The target was a DUF2358 domain-containing protein from Cyanobacteriota, possibly one domain of a longer chain. Its binding site brought together the N-terminus and two stretches of strand and loop, one carrying a pair of aspartates. The binder was a nanobody (VHH).

Target sequence: MDILEQIRLDYERFPYDQSYHLYAEDVYFKDPLNQFRGVDRYRRMISFISHWFKDVDLQLHGIDYSSPSQIDTRWTLSWIAPVPWQPRMRIPGRSELGLGDDGKVISHIDYWDCSRLSVLKQLFAWRA

Starting nanobody: EVQLVESGGGLVQAGGSLRLSCVASGITLSNRLLAWYRQPPGNERDWVATIQPNGTGYADSVKGRFTVSRDNAKNTLYLQMNSLEPEDTATYYCWDSANDIWGQGTLVTVSS

Residues are numbered sequentially along each chain, not by an antibody scheme. All structures and outcomes here were predicted by a model, and none was measured in an experiment.

At the start, the nanobody's Tyr37, Trp47 and Thr50 surrounded target Pro68, while its Leu33 made a backbone hydrogen bond with target Asp101. CDR2 lay against target Asp2, Ile3, Tyr65, Asp102 and Gly103, and CDR3 met Asp101. Each round mutated the template, meaning the best design so far, and was judged against it.

## Round 1: Thr28

The first mutation was threonine 28 to serine, at a CDR1 position with no lasting contact with the target. The variant ranked worse and was dropped. Serine made no stable contact either, and the hydrogen bond from binder Asn54 to the backbone of target Gly103 disappeared. The effect may have been indirect, since the contacts at position 28 did not explain it.

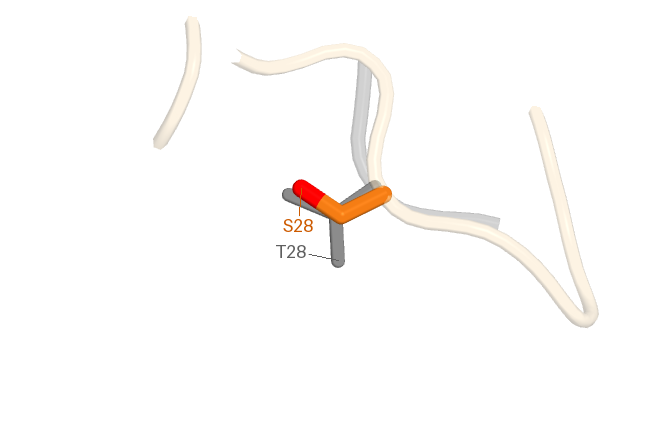
Threonine 28 to serine, with the old side chain gray and the new one orange; target residues, blue in other close-ups, are too distant to appear. These views use one predicted model apiece and draw its polar contacts as dashes; the discussion ignores those that don't recur across predictions.

## Round 2: Arg32

In CDR1, the mutation arginine 32 to glutamine replaced a residue that only grazed target Asp101. This design ranked far worse than the template, and the model could no longer place it reliably on the target. The arginine's positive charge may have complemented the acidic Asp101 and Asp102 loop, because electrostatic attraction does not require close packing.

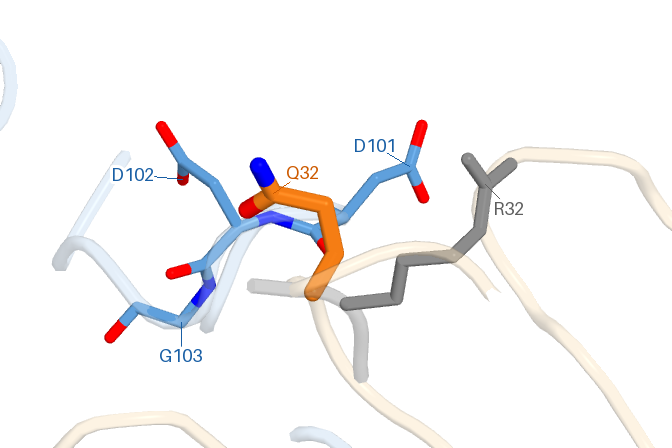
Arginine 32 to glutamine, overlaid on the template's pose, with target Asp101, Asp102 and Gly103.

## Round 3: Ser97

The CDR3 mutation serine 97 to tyrosine altered a hydrogen-bond partner of target Asp101. The result ranked far worse, with no dependable binding pose. Tyrosine also has a hydroxyl, but holds it at the end of a rigid ring that probably fitted poorly against this loop.

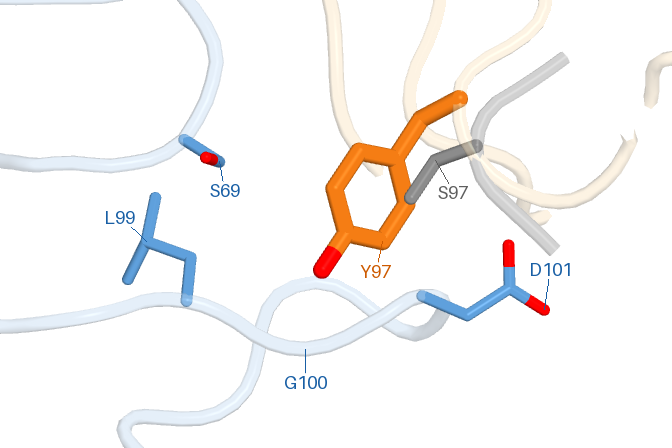
Serine 97 to tyrosine, beside target Ser69, Leu99, Gly100 and Asp101.

## Round 4: Ala98

Next in CDR3, alanine 98 to glycine removed the methyl group from a residue resting against target Asp101. The variant ranked far worse. Glycine scarcely reached the aspartate, and two hydrogen bonds vanished: binder Ser97 to target Asp101, and binder Asn54 to the target Gly103 backbone. Besides giving up packing, glycine may have loosened CDR3.

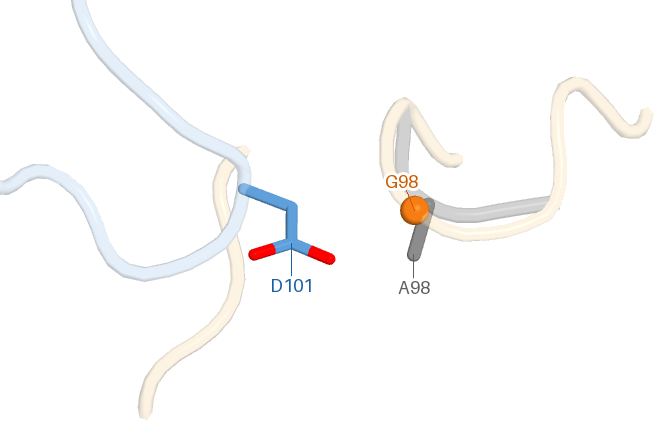
Alanine 98 to glycine, next to target Asp101.

## Round 5: Arg32

The mutation arginine 32 to serine put a small polar group at the CDR1 position that brushed target Asp101. It ranked far worse and yielded no trustworthy pose. Serine and glutamine differ in length but are both neutral, which supported the inference that the charge mattered.

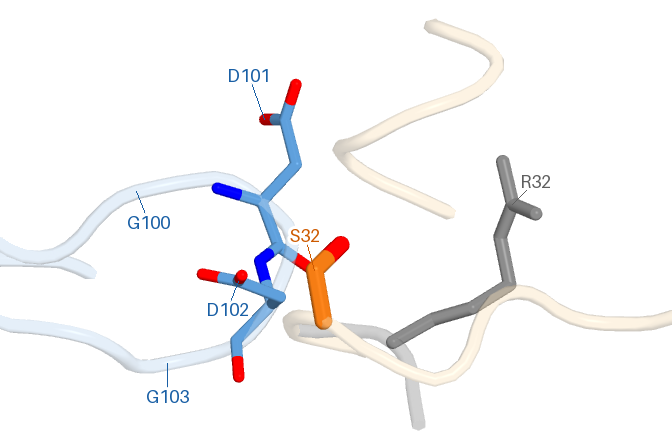
Arginine 32 to serine, overlaid on the template's pose, with target Gly100 through Gly103.

## Round 6: Arg32 and Ala98

Two mutations came together, arginine 32 to asparagine and alanine 98 to leucine. The arginine had touched target Asp101 lightly, and the alanine had packed against it. The pair ranked far worse, so the starting design remained the template. No reliable pose emerged. Loss of the charge could have been sufficient, and the leucine's own effect could not be separated.

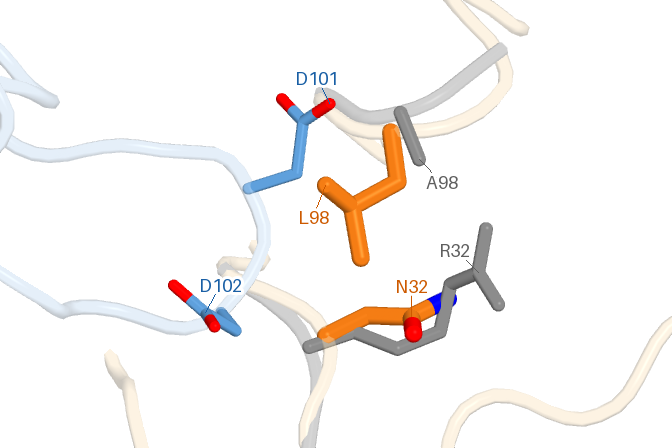
Arginine 32 to asparagine and alanine 98 to leucine, overlaid on the template's pose, with target Asp101 and Asp102.

## Round 7: Asn54 and Ser97

This round combined asparagine 54 to leucine in CDR2 with serine 97 to lysine in CDR3. The asparagine had packed against target Ile3 and hydrogen-bonded to the backbones of Ile3 and Gly103, while the serine had bonded to Asp101. The double mutant ranked better and became the template.

Leu54 kept the backbone bond to target Ile3 and lay against Ile3, Gly103 and Lys104, giving up the bond to Gly103. Lys97 formed a salt bridge with target Asp101 and leaned on Ser69, although binder Leu33 stopped packing against Asp101. Broader nonpolar contact and charge pairing were both plausible contributors, but neither mutation was tested alone.

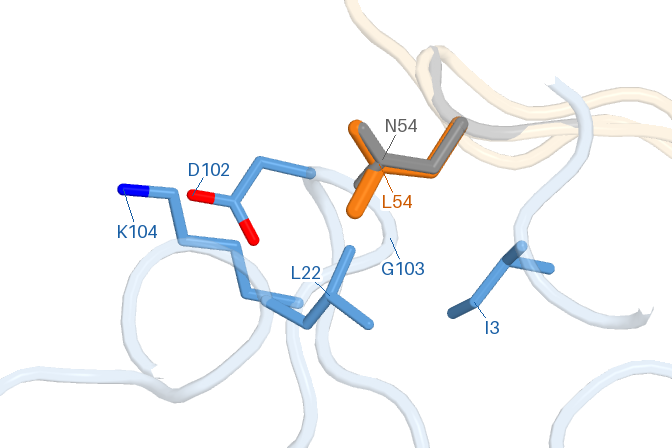
Asparagine 54 to leucine, among target Ile3, Leu22, Gly103 and Lys104.

## Round 8: Gly57

The mutation glycine 57 to tyrosine added an aromatic ring where CDR2 had made only glancing contact with target Tyr65. The design ranked far worse, and its placement became uncertain. There may have been no room for the ring, or the loop may have needed glycine's backbone freedom.

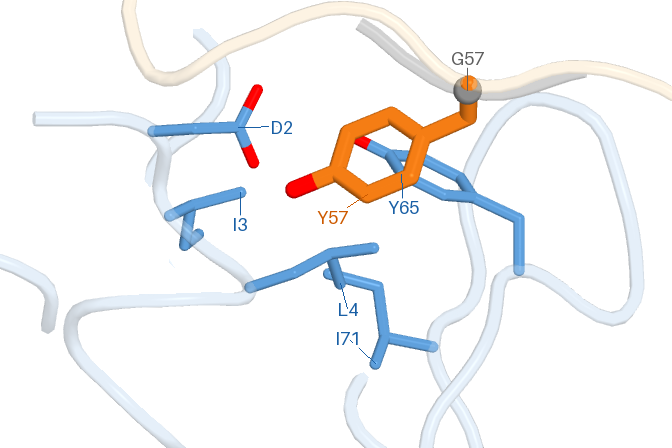
Glycine 57 to tyrosine, overlaid on the template's pose, with target Asp2, Ile3, Leu4, Tyr65 and Ile71.

## Round 9: Thr56

In CDR2, threonine 56 to valine changed a residue whose backbone hydrogen-bonded to target Asp2. The two designs ranked about the same, and the template kept threonine. Valine preserved the bond, which suggested that the side-chain hydroxyl contributed little.

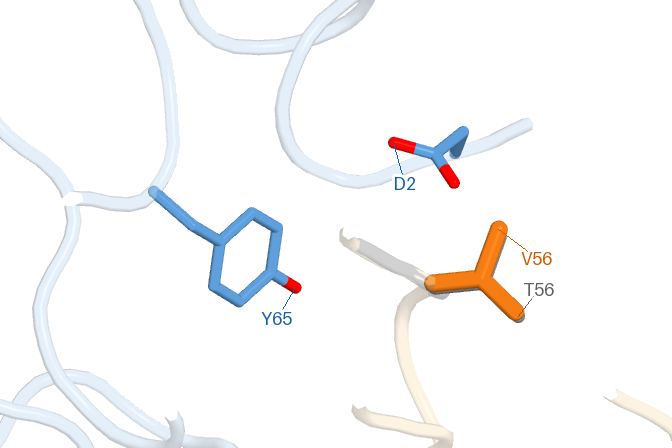
Threonine 56 to valine, near target Asp2 and Tyr65.

## Round 10: Leu54

The mutation leucine 54 to histidine replaced the CDR2 side chain lying against target Ile3, Gly103 and Lys104. Histidine ranked better and was carried forward. It retained the backbone bond to Ile3 and packed against Ile3, Gly103 and now Leu22, in place of Lys104. Binder Thr50 also gained contact with target Tyr65. A flat, partly polar ring probably suited this patch, where aliphatic side chains bordered a polar loop.

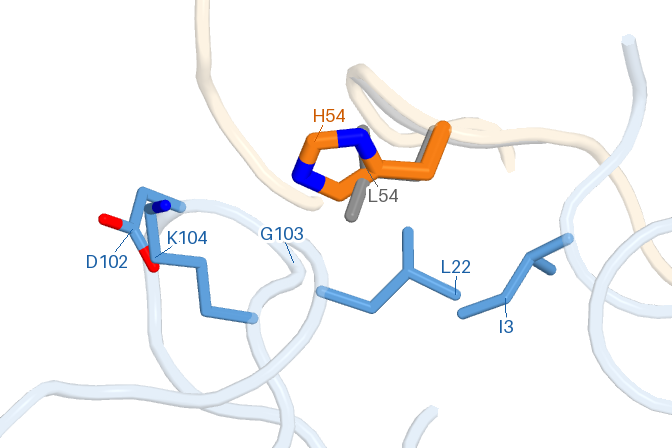
Leucine 54 to histidine, among target Ile3, Leu22, Gly103 and Lys104.

## Round 11: His54

At the same position, histidine 54 to glycine removed the ring that contacted target Ile3, Leu22 and Gly103. The variant ranked worse, so histidine stayed. Only the backbone bond to Ile3 survived, implying that side-chain packing added something that this bond alone could not supply.

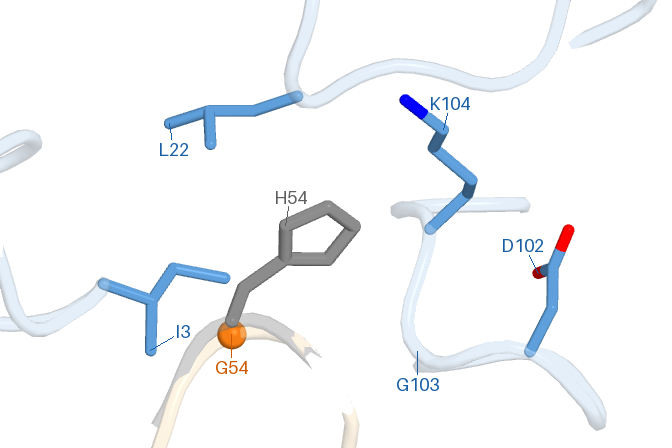
Histidine 54 to glycine, with target Ile3, Leu22, Gly103 and Lys104.

## Round 12: Pro53

The neighboring mutation, proline 53 to alanine, changed the CDR2 residue that sat against target Asp102. It ranked worse than the template. Alanine hardly met Asp102, and binder Lys97 lost a contact with target Gly100. Proline probably provided both a packing surface and a restraint on the loop's shape.

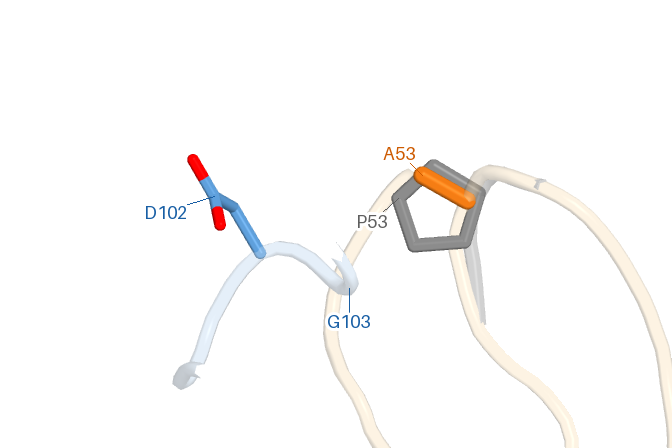
Proline 53 to alanine, beside target Asp102 and Gly103.

## Round 13: Gln52

The mutation glutamine 52 to histidine altered a CDR2 residue that hydrogen-bonded to target Tyr65 and rested on Gly103. Ranking better, this variant became the template. His52 kept both interactions and added packing against target Ile3 and Leu99. Binder His54 gained contact with target Lys104, while binder Thr50 lost its contact with Tyr65. The imidazole ring apparently covered more hydrophobic surface while still serving as a hydrogen-bond partner.

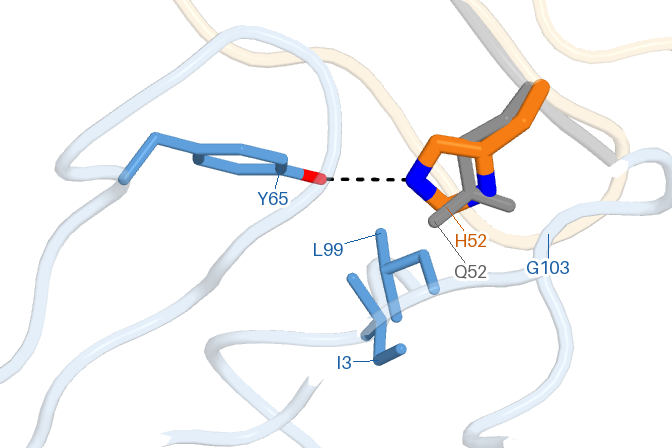
Glutamine 52 to histidine, among target Ile3, Tyr65, Leu99 and Gly103.

## Round 14: Gly57

With glycine 57 to lysine, a long, charged side chain entered the CDR2 position that skimmed target Tyr65. The design ranked far worse. The nanobody adopted a different pose, in which Lys57 lay against target Arg13 and Tyr16, hydrogen-bonded to the backbone of target Val56 and formed a salt bridge with target Asp57. These residues were outside the original site, so lysine, like tyrosine, seemed incompatible with the original arrangement.

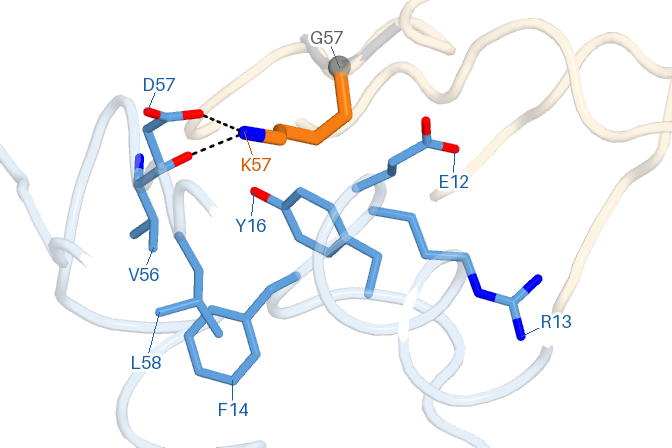
Glycine 57 to lysine, with the template overlaid on the new pose, near target Arg13, Tyr16, Val56 and Asp57.

## Round 15: Gly55

The CDR2 mutation glycine 55 to valine changed a residue in faint contact with target Asp2, Ile3 and Tyr65. Valine ranked far worse, and the model found no convincing pose. Its branched side chain may have crowded the target or distorted a turn that depended on glycine.

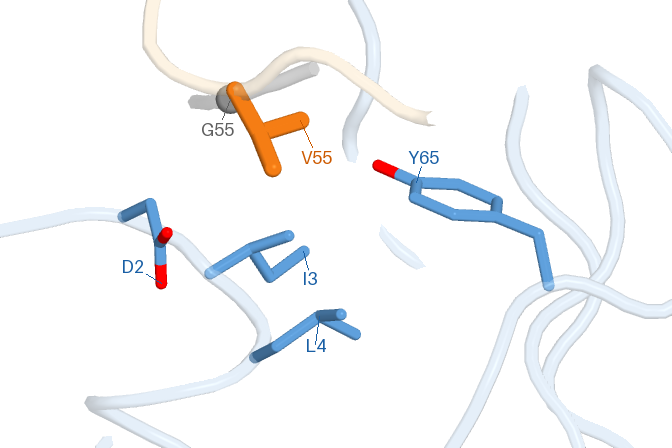
Glycine 55 to valine, near target Asp2, Ile3, Leu4 and Tyr65.

## Round 16: Thr56

The mutation threonine 56 to arginine placed a positive charge on the residue whose backbone bonded to target Asp2. The ranking was essentially unchanged, and threonine was retained. Arginine kept the backbone bond but formed no salt bridge. As with valine, the side chain appeared to matter little.

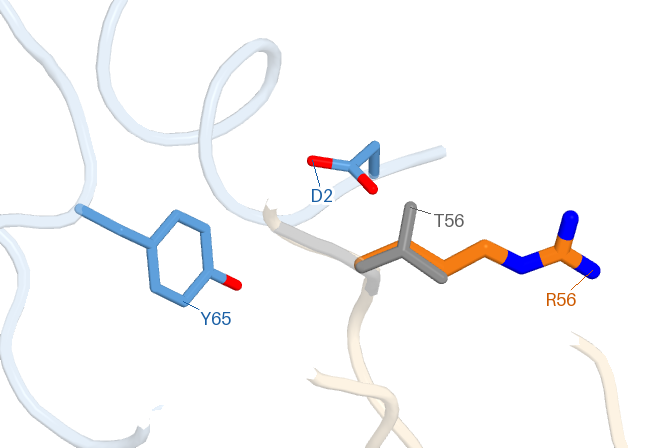
Threonine 56 to arginine, near target Asp2 and Tyr65.

## Round 17: His52

The mutation histidine 52 to asparagine substituted a short amide for the ring that bonded to target Tyr65 and contacted Ile3, Leu99 and Gly103. This variant ranked worse and was not kept. Asparagine held on to Tyr65 and Gly103 but lost Ile3 and Leu99. New contacts from binder Leu33 and Ala35 to target Pro68, and from binder Thr50 to Tyr65, did not compensate. Both amides tried here made the hydrogen bond, so histidine's advantage probably lay in packing.

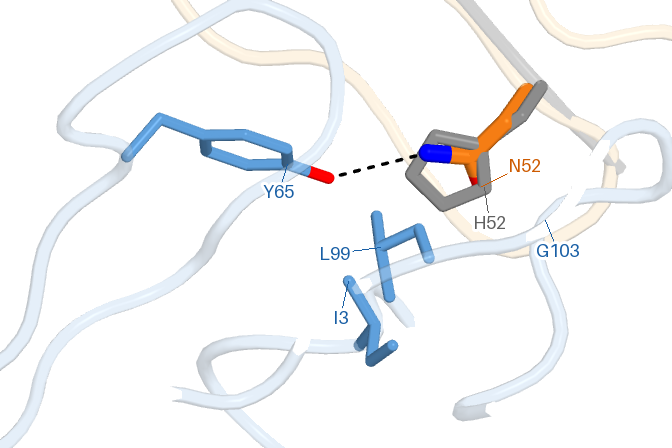
Histidine 52 to asparagine, among target Ile3, Tyr65, Leu99 and Gly103.

## The resulting design

The best design was the template from round 13, which ranked far better than the start and had a confidently predicted interface. Its net mutations were glutamine 52 to histidine, asparagine 54 to histidine and serine 97 to lysine.

Final nanobody: EVQLVESGGGLVQAGGSLRLSCVASGITLSNRLLAWYRQPPGNERDWVATIHPHGTGYADSVKGRFTVSRDNAKNTLYLQMNSLEPEDTATYYCWDKANDIWGQGTLVTVSS

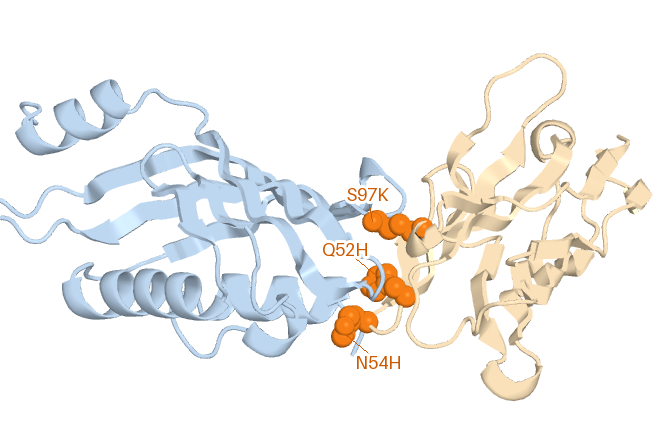
The final complex, with the target pale blue, the nanobody pale orange and the side chains that differ from the start as orange spheres.

In this complex, binder Tyr37, Trp47, Thr50 and Trp95 gathered around target Pro68, binder Leu33 bonded to the Asp101 backbone, and binder Lys63 paired with target Asp64, close to the like-charged binder Asp60. These positions were never varied, so their preferences remained unknown.

In CDR2, the predictions favored compact rings: histidine at 52 to bond with target Tyr65 and cover Ile3 and Leu99, proline at 53 against Asp102, and histidine at 54 against Ile3, Leu22, Gly103 and Lys104. Near target Asp101 they favored positive charge, with arginine at binder position 32 and lysine at 97, although the lysine was only introduced as part of a pair. Position 56, which contacted the target through its backbone, tolerated both valine and arginine.

The predictions argued against neutral replacements for binder Arg32, tyrosine at 97, smaller side chains at 52, 53, 54 or 98, and even serine at the outlying position 28. They also favored keeping glycine at 55 and 57, where every side chain tried ranked far worse.